# A helical minibinder against an Ignicoccus Zn binding domain-containing protein

A lone tryptophan marks the binding site on the target, a Zn binding domain-containing protein from Ignicoccus. It sits near the start of a helix flanked by proline-containing loops, and the 64-residue minibinder laid two helices across this surface. All structures and outcomes were computed, so every statement about binding is a prediction from a modeled interface, not a measurement.

Target sequence: MGRRKRRKKIIRRRPTLPNVFQCPHCGAQTLIIDIVTNKREGTRKAIIRCGTCHLYYEIDVTDNPLADKAWVYGKFIDAYYEGRVPLPESEEAEE

Starting binder: SLQQQILQQFQYYYYYYKQYYEEIIQEEQQQQGGEEDEEAKAARKNLREFRRFFRRFQRRIRRQ

A model of the two together, with the target as the first chain:
């Protein structure tokens, strides 16, 4: 009987995150990040949207096979504070 | 401040994802031949980007 068998790799679990994140614009816990794959194009993108203030952004993540919601959130926050995220239009400013 | 709340929330996510990425790297280092695959390369990149993000964001808060 062989004693040189390799230990089976530990099954790793991707951390479980909430489906929603805190929005940097309005502060509500309603920011949703979805990562979608376009197999026809061979591309991946992250769609970021806030259910409260309607902030919206897309990030191309094709080059990162480990792109996850936490990584995307960091990229989005950088973009937001650098002024690259379009702010939602005001429906009514005054009257 | 909202920026400090976002930083704290992101530090929480990073803490758990750091361990996950480190496990990926450790598992690949235990492979025969010692070659790095694309998943371990991406895990190292993600860890570096998180570290750079925290430095930039903390600097941004301090300047306000």
């Amino acid at each position: 009987m062989g004693r040189r068998k390799r230990r089976k790799k530990i099954i790793r679990r991707r951390p479980t995150l909430p489906n929603v994140f805190q929005c940097p614009h309005c502060g509500a816990q309603t920011l949703i990040i979805d990562i979608v794959t376009n197999k026809r194009e061979g591309t991946r993108k992250a769609i970021i949207r806030c259910g409260t203030c309607h902030l919206y952004y897309e990030i191309d993540v094709t080059d990162n096979p480990l792109a996850d919601k936490a990584w995307v959130y960091g990229k989005f926050i950088d973009a937001y504070y650098e002024g690259r995220v379009p702010l939602p239009e005001s429906e009514e400013a005054e009257e | 401040s909202l920026q400090q709340q976002i930083l704290q929330q992101f530090q929480y996510y990073y803490y758990y994802y750091k361990q996950y990425y480190e496990e990926i790297i450790q598992e690949e280092q235990q492979q025969q031949g010692g070659e790095e695959d694309e998943e371990a390369k991406a895990a190292r990149k993600n860890l570096r980007e998180f570290r750079r993000f925290f430095r930039r964001f903390q600097r941004r808060i301090r300047r306000q």

Each trial was compared with the parent sequence, the best design up to that point. Residues belong to the binder unless marked as the target's.

## The central hydrophobic surface and its rim

Trial 1 made Y13→L + Y17→F in helix 1. Y13 had rested against target L17, P18, F21 and Y73, and Y17 against target P15, L17, D68 and A70. Predicted affinity increased greatly, and both substitutions were carried forward. L13 settled among target F21, A70 and Y73, while F17 kept the tyrosine's partners. Removing hydroxyls may have suited this largely nonpolar surface, although neither substitution was tested alone.

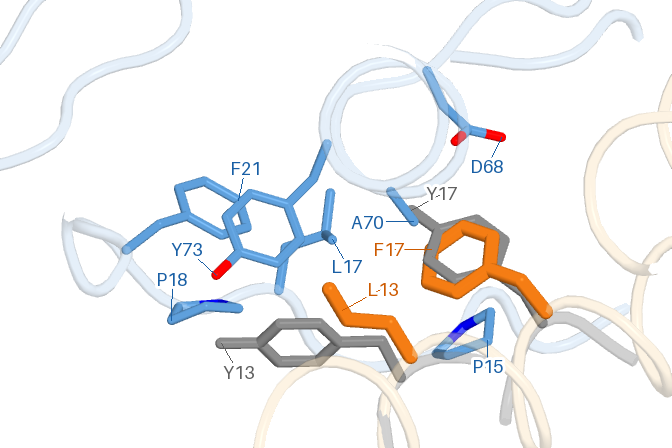
Y13→L + Y17→F, with old side chains in gray, new ones in orange, and target residues including P15, L17, F21, A70 and Y73 in blue. These views use one predicted model apiece and draw its polar contacts as dashes; some don't hold up in repeat predictions, and the text doesn't count them.

Trial 2 combined I6→V + F57→Q, one in each helix. I6 had contacted target Q22, P24 and I77, and F57 had covered target I77 and Y81. The pair was computed to be strongly unfavorable. V6 retained the isoleucine's partners, whereas Q57 exchanged the ring's packing for a hydrogen bond to target D78, probably a poor substitute for hydrophobic burial.

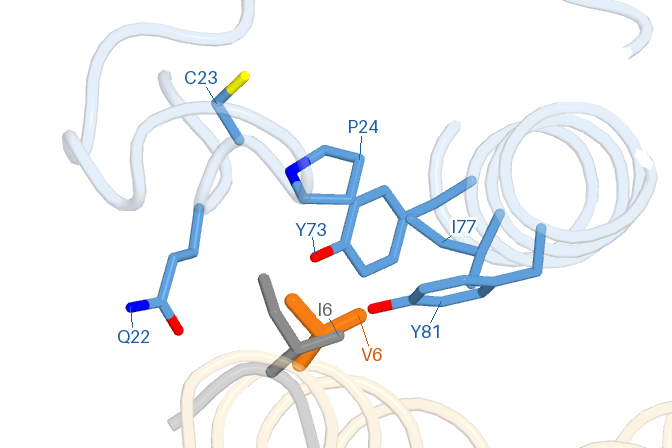
I6→V beside target Q22, P24, Y73 and I77.

In trial 3, F10→L replaced a helix 1 ring that lay on target G74 and I77. Predicted affinity decreased. L10 touched target Y73 and I77, but Y12, Y21 and E49 lost hydrogen bonds to the target. The cost in this parent sequence may therefore have arisen away from position 10.

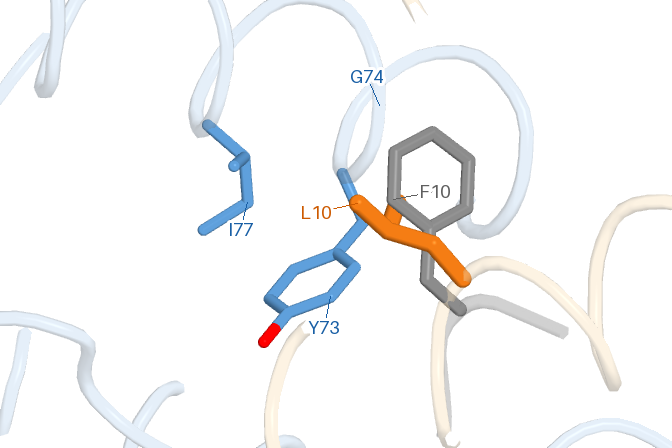
F10→L with target Y73, G74 and I77.

Trial 4 tested E28→A at a helix 1 position without stable target contact. Predicted affinity was essentially unchanged. Alanine also stayed clear of the target, which probably explains the tolerance, although E49 lost its hydrogen bond to target W71.

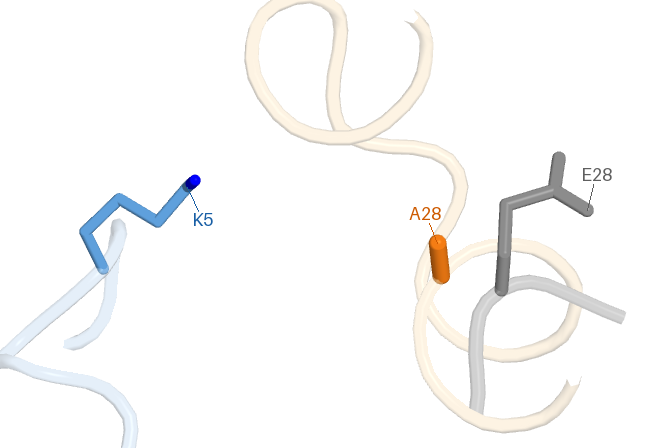
E28→A, drawn with target K5.

Trial 5 introduced Q9→S + Q31→E + E49→R + F50→A. In helix 1, Q9 had lain against target F21 and hydrogen-bonded to target Y73 and the target Q22 backbone, while Q31 had no steady partner. In helix 2, E49 had hydrogen-bonded to target W71, and F50 had covered target A70, W71 and G74. Predicted affinity decreased sharply. The binder could not be placed reliably, so its new contacts are unknown. Truncating Q9 and F50 together plausibly removed support from both helices.

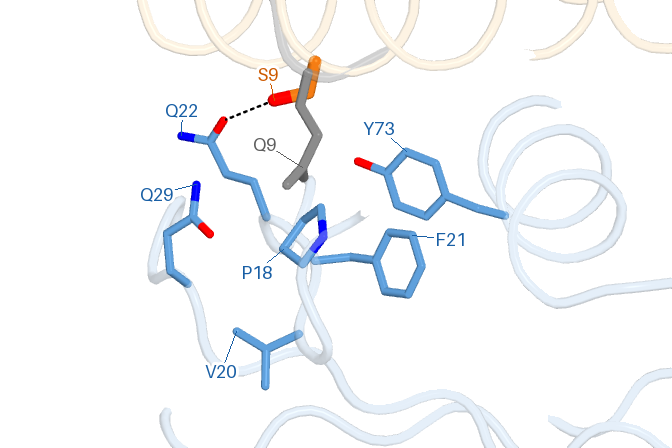
Q9→S near target F21, Q22 and Y73.

## The tryptophan and neighboring loops

Trial 6 comprised Q3→M + F17→L + K41→R + F53→I. Q3 had touched target Y81, F17 had met target P15, L17, D68 and A70, and K41 had no regular contact. In helix 2, F53 had spanned target W71, G74, K75 and D78. The set was computed to be favorable and became the parent sequence. M3 stayed on target Y81, R41 remained free, binder L17 lay on target A70 and W71, and I53 kept target K75 and D78. Y15 and Q19 also gained target P15, and Y16 gained target T16. Smaller side chains at 17 and 53 may have let helix 1 settle against that loop, but the individual effects were not separable.

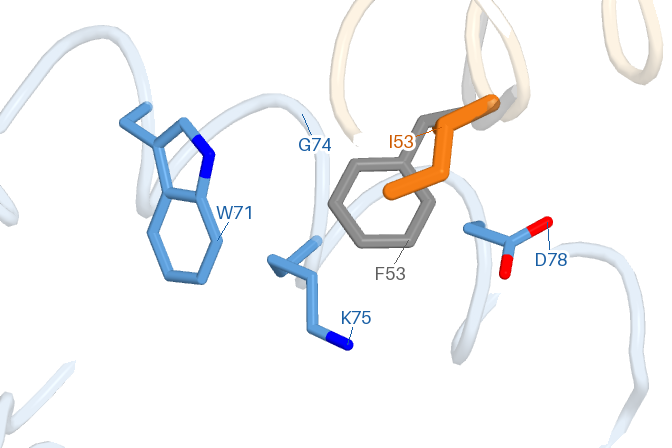
F53→I with target W71, G74, K75 and D78.

Trial 7 made L17→K + E23→D in helix 1, where the leucine had contacted target A70 and W71 and the glutamate had formed a salt bridge with target R14. A decrease in predicted affinity followed. D23 preserved its bridge, and K17 formed one with target D68 but left the tryptophan. The loop contacts gained in trial 6 disappeared, suggesting that the new ion pair did not repay the lost packing.

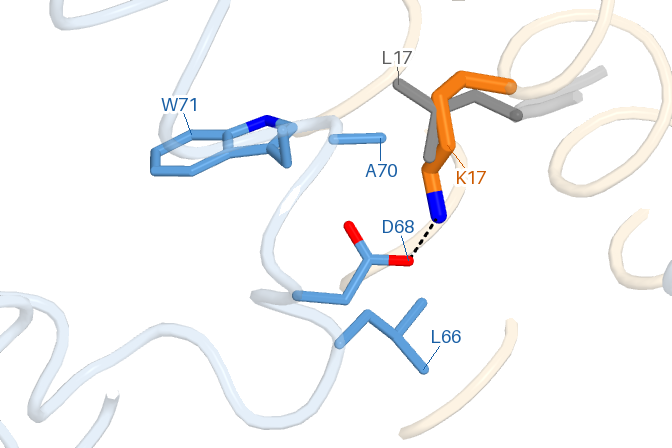
L17→K among target L66, D68, A70 and W71.

In trial 8, the substitutions were L2→M + Y16→T + E49→L + F57→L. L2 had touched target Q22, P24 and G27, and Y16 had covered target P15, T16, L17 and A70. E49 had engaged target W71 and K75, and F57 target I77 and Y81. This combination was computed to be highly unfavorable. M2 lost target Q22, T16 reached only target P15, and L49 gave up the salt bridge to target K75, while L57 kept the ring's partners. The loss of the broad tyrosine surface and of the ion pair may both have contributed.

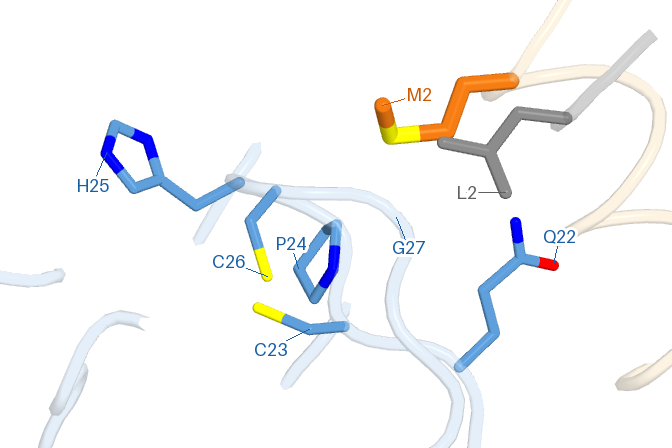
L2→M beside the target loop from Q22 to G27.

Trial 9 applied F10→L to the parent sequence from trial 6, in which F10 still lay on target G74 and I77. Predicted affinity increased, and the leucine was retained. L10 again contacted target Y73 and I77, and I53 now reached target G74, although R60 lost its salt bridge to target E82. The contrast with trial 3 suggests that leucine fitted only after the surrounding side chains had changed.

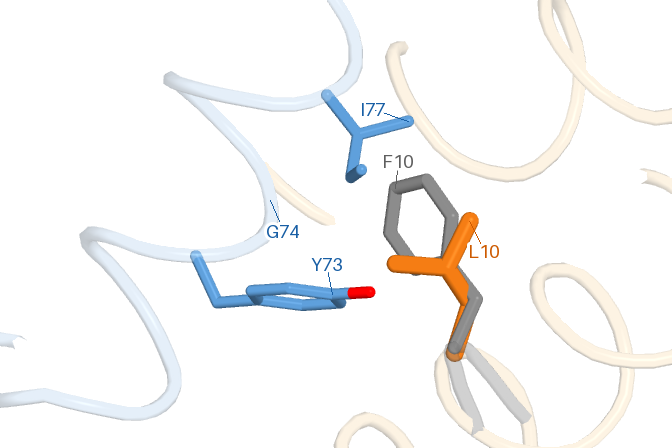
F10→L against target Y73, G74 and I77.

## The flanks of the target helix

Trial 10 made K45→R at a helix 2 position with no lasting target contact. Predicted affinity held level. Arginine preserved the charge and likewise found no partner.

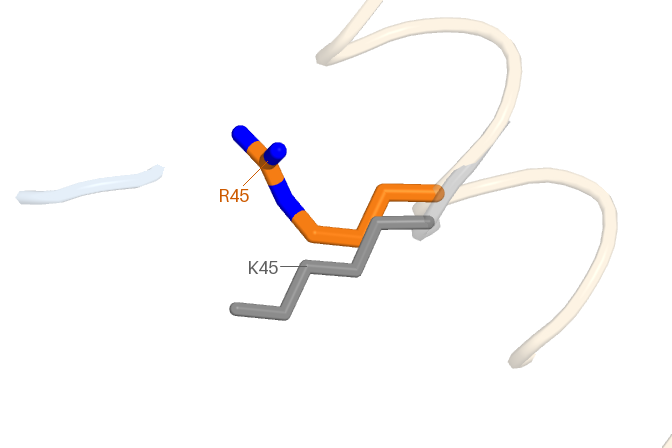
K45→R, with no target residue close enough to be drawn.

Trial 11 tested I6→V alone, where isoleucine had touched target P24 and I77. The substitution was computed to be neutral, and valine kept both partners. This points to F57→Q as the likelier cause of the decrease in trial 2, though the parent sequences differed.

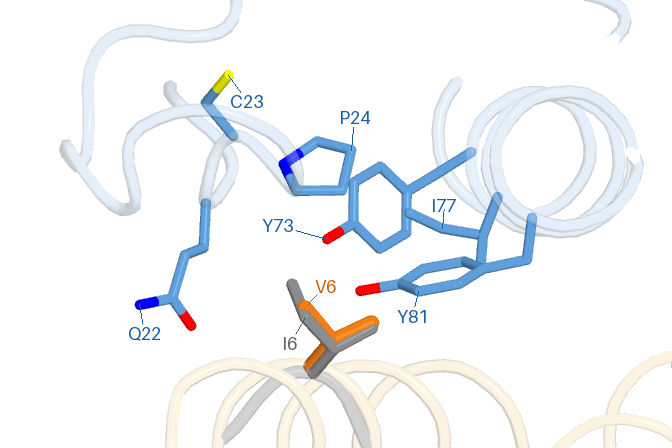
I6→V near target P24, Y73 and I77.

In trial 12, Q19→E altered a helix 1 residue that had only grazed target R13 and P15. No appreciable change in predicted affinity resulted. E19 leaned on target P15 without forming a salt bridge to the nearby arginine, so its charge apparently added little.

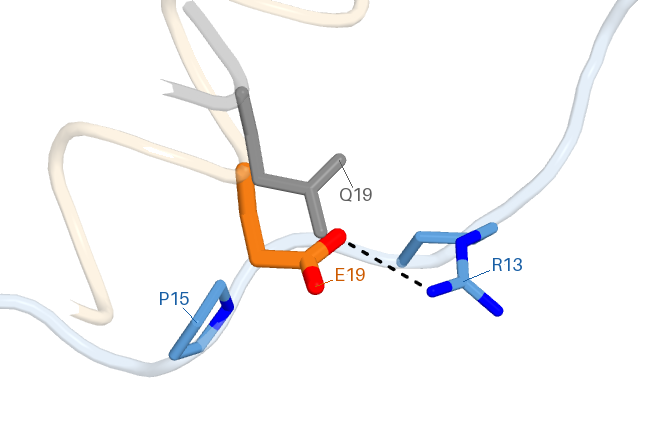
Q19→E with target R13 and P15.

Trial 13 combined Q5→H + L13→A + I24→F + F50→Y. Q5 had hydrogen-bonded to target Q22, and L13 had sat among target P18, F21, A70 and Y73. I24 had touched target L66, and F50 target W71 and G74. Predicted affinity stayed about the same. H5 and A13 made only faint contact, whereas F24 and Y50 kept their predecessors' partners. Gains and losses may have canceled, but the contacts do not explain why shortening L13 was tolerated.

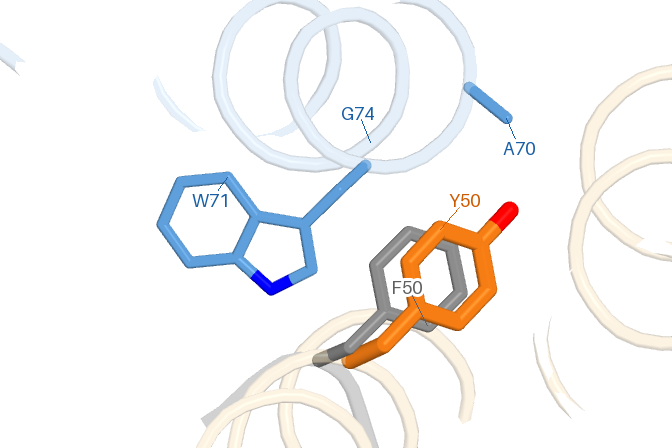
F50→Y beside target A70, W71 and G74.

Trial 14 placed E49→D + F57→Y in helix 2. E49 had leaned on target W71 and formed a salt bridge with target K75, and F57 had covered target I77 and Y81. The pair was computed to be unfavorable. The shorter D49 lost the bridge and only brushed the tryptophan. Y57 kept target Y81 but traded target I77 for packing and a hydrogen bond with target D78, recalling Q57 in trial 2. Either substitution could account for the result.

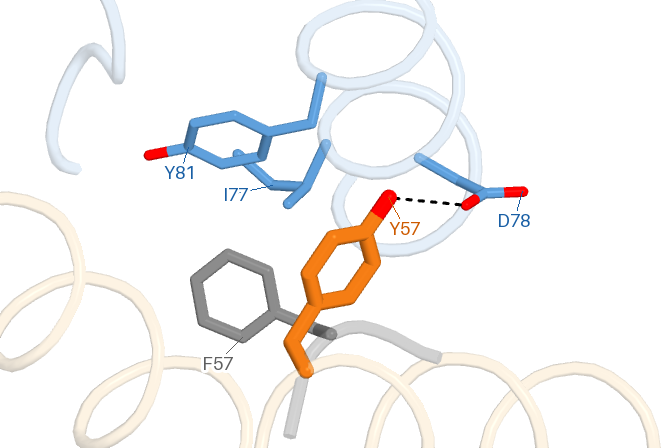
F57→Y with target I77, D78 and Y81.

## The target's N-terminal loops and strand

Trial 15 made Q5→R near the start of helix 1, where glutamine had hydrogen-bonded to target Q22. Predicted affinity was little affected. R5 rested against the same residue without that bond, suggesting that the bond contributed little.

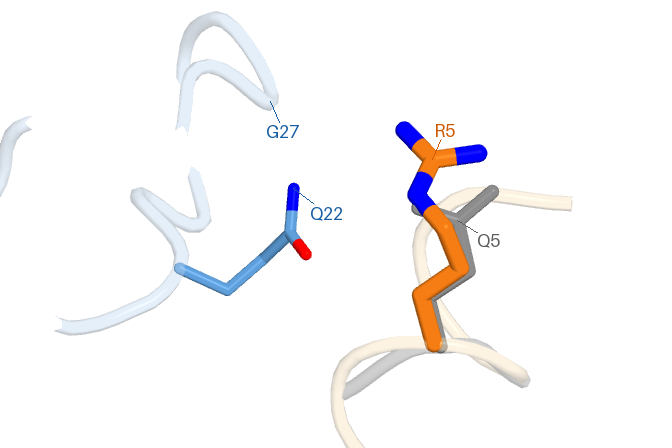
Q5→R near target Q22 and G27.

In trial 16, Q9→Y + E23→I altered helix 1. Q9 had hydrogen-bonded to target Y73 and the target Q22 backbone, while E23 had only skimmed target R14. Predicted affinity decreased. Y9 retained packing against target F21 and Y73 but bonded to the target V20 backbone instead, and I23 had no steady partner. L13 lost target P18 and Y16 lost target T16, so the bulkier ring may have disturbed its neighbors as well as the original hydrogen bonds.

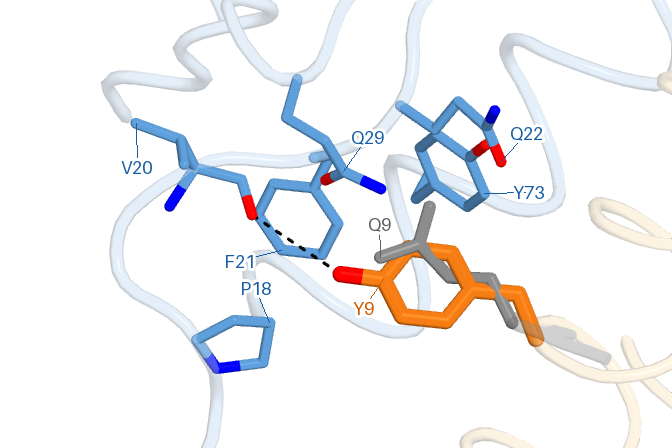
Q9→Y among target V20, F21, Q22 and Y73.

Trial 17 tested Y15→F, at a helix 1 ring lying against target P15. The computed effect on affinity was negligible. F15 made only marginal contact with the proline, which suggests that this interaction was peripheral.

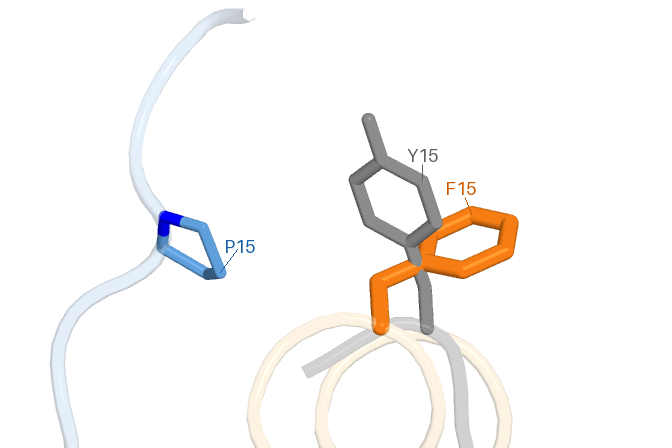
Y15→F beside target P15.

Trial 18 made E23→Q, where glutamate had been in weak contact with target R14. Predicted affinity remained comparable. Q23 had no stable partner, implying that the charge was dispensable and that Q9→Y was the likelier liability in trial 16.

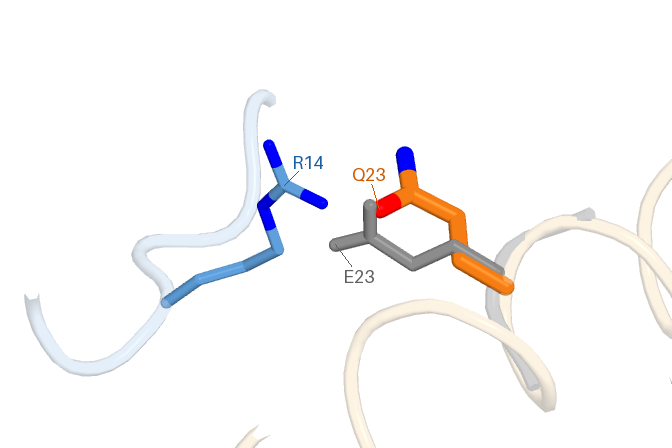
E23→Q with target R14.

## The whole interface

The best design was that of trial 9, which differed from the start by Q3→M + F10→L + Y13→L + Y17→L + K41→R + F53→I. Its predicted affinity was far higher than the starting binder's, and its interface was modeled with confidence.

Final binder: SLMQQILQQLQYLYYYLKQYYEEIIQEEQQQQGGEEDEEARAARKNLREFRRIFRRFQRRIRRQ

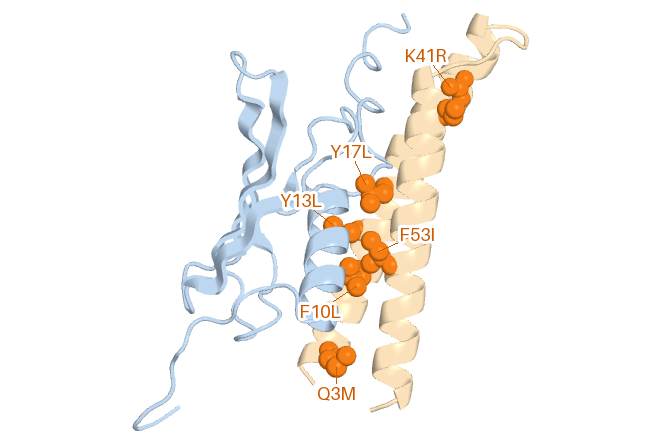
The final complex, with the target in pale blue, the binder in pale orange, and side chains that differ from the start as orange spheres.

The predictions favored a hydrophobic face along the target helix, with leucine at binder positions 10, 13 and 17 and isoleucine at 53, all replacing aromatics. These choices appeared interdependent: L10 helped in only one of two backgrounds, and the others arrived in combinations. The favored design kept rings at Y16, over the target P15 loop, at F50, over target W71 and G74, and at F57, over target I77 and Y81. Its polar anchors included Q9, hydrogen-bonded to target Y73 and the target Q22 backbone, and E49, long enough to pair with target K75. N46 and R56 engaged target N64 and D78, respectively, but were never varied.

The predictions disfavored combinations that put a charge at 17, shortened 16, stripped the ring from 50, added a polar group at 57, or replaced Q9 or E49, although none of these was isolated. The single substitutions tried at 5, 6, 15, 19, 23, 28 and 45 left predicted affinity about the same.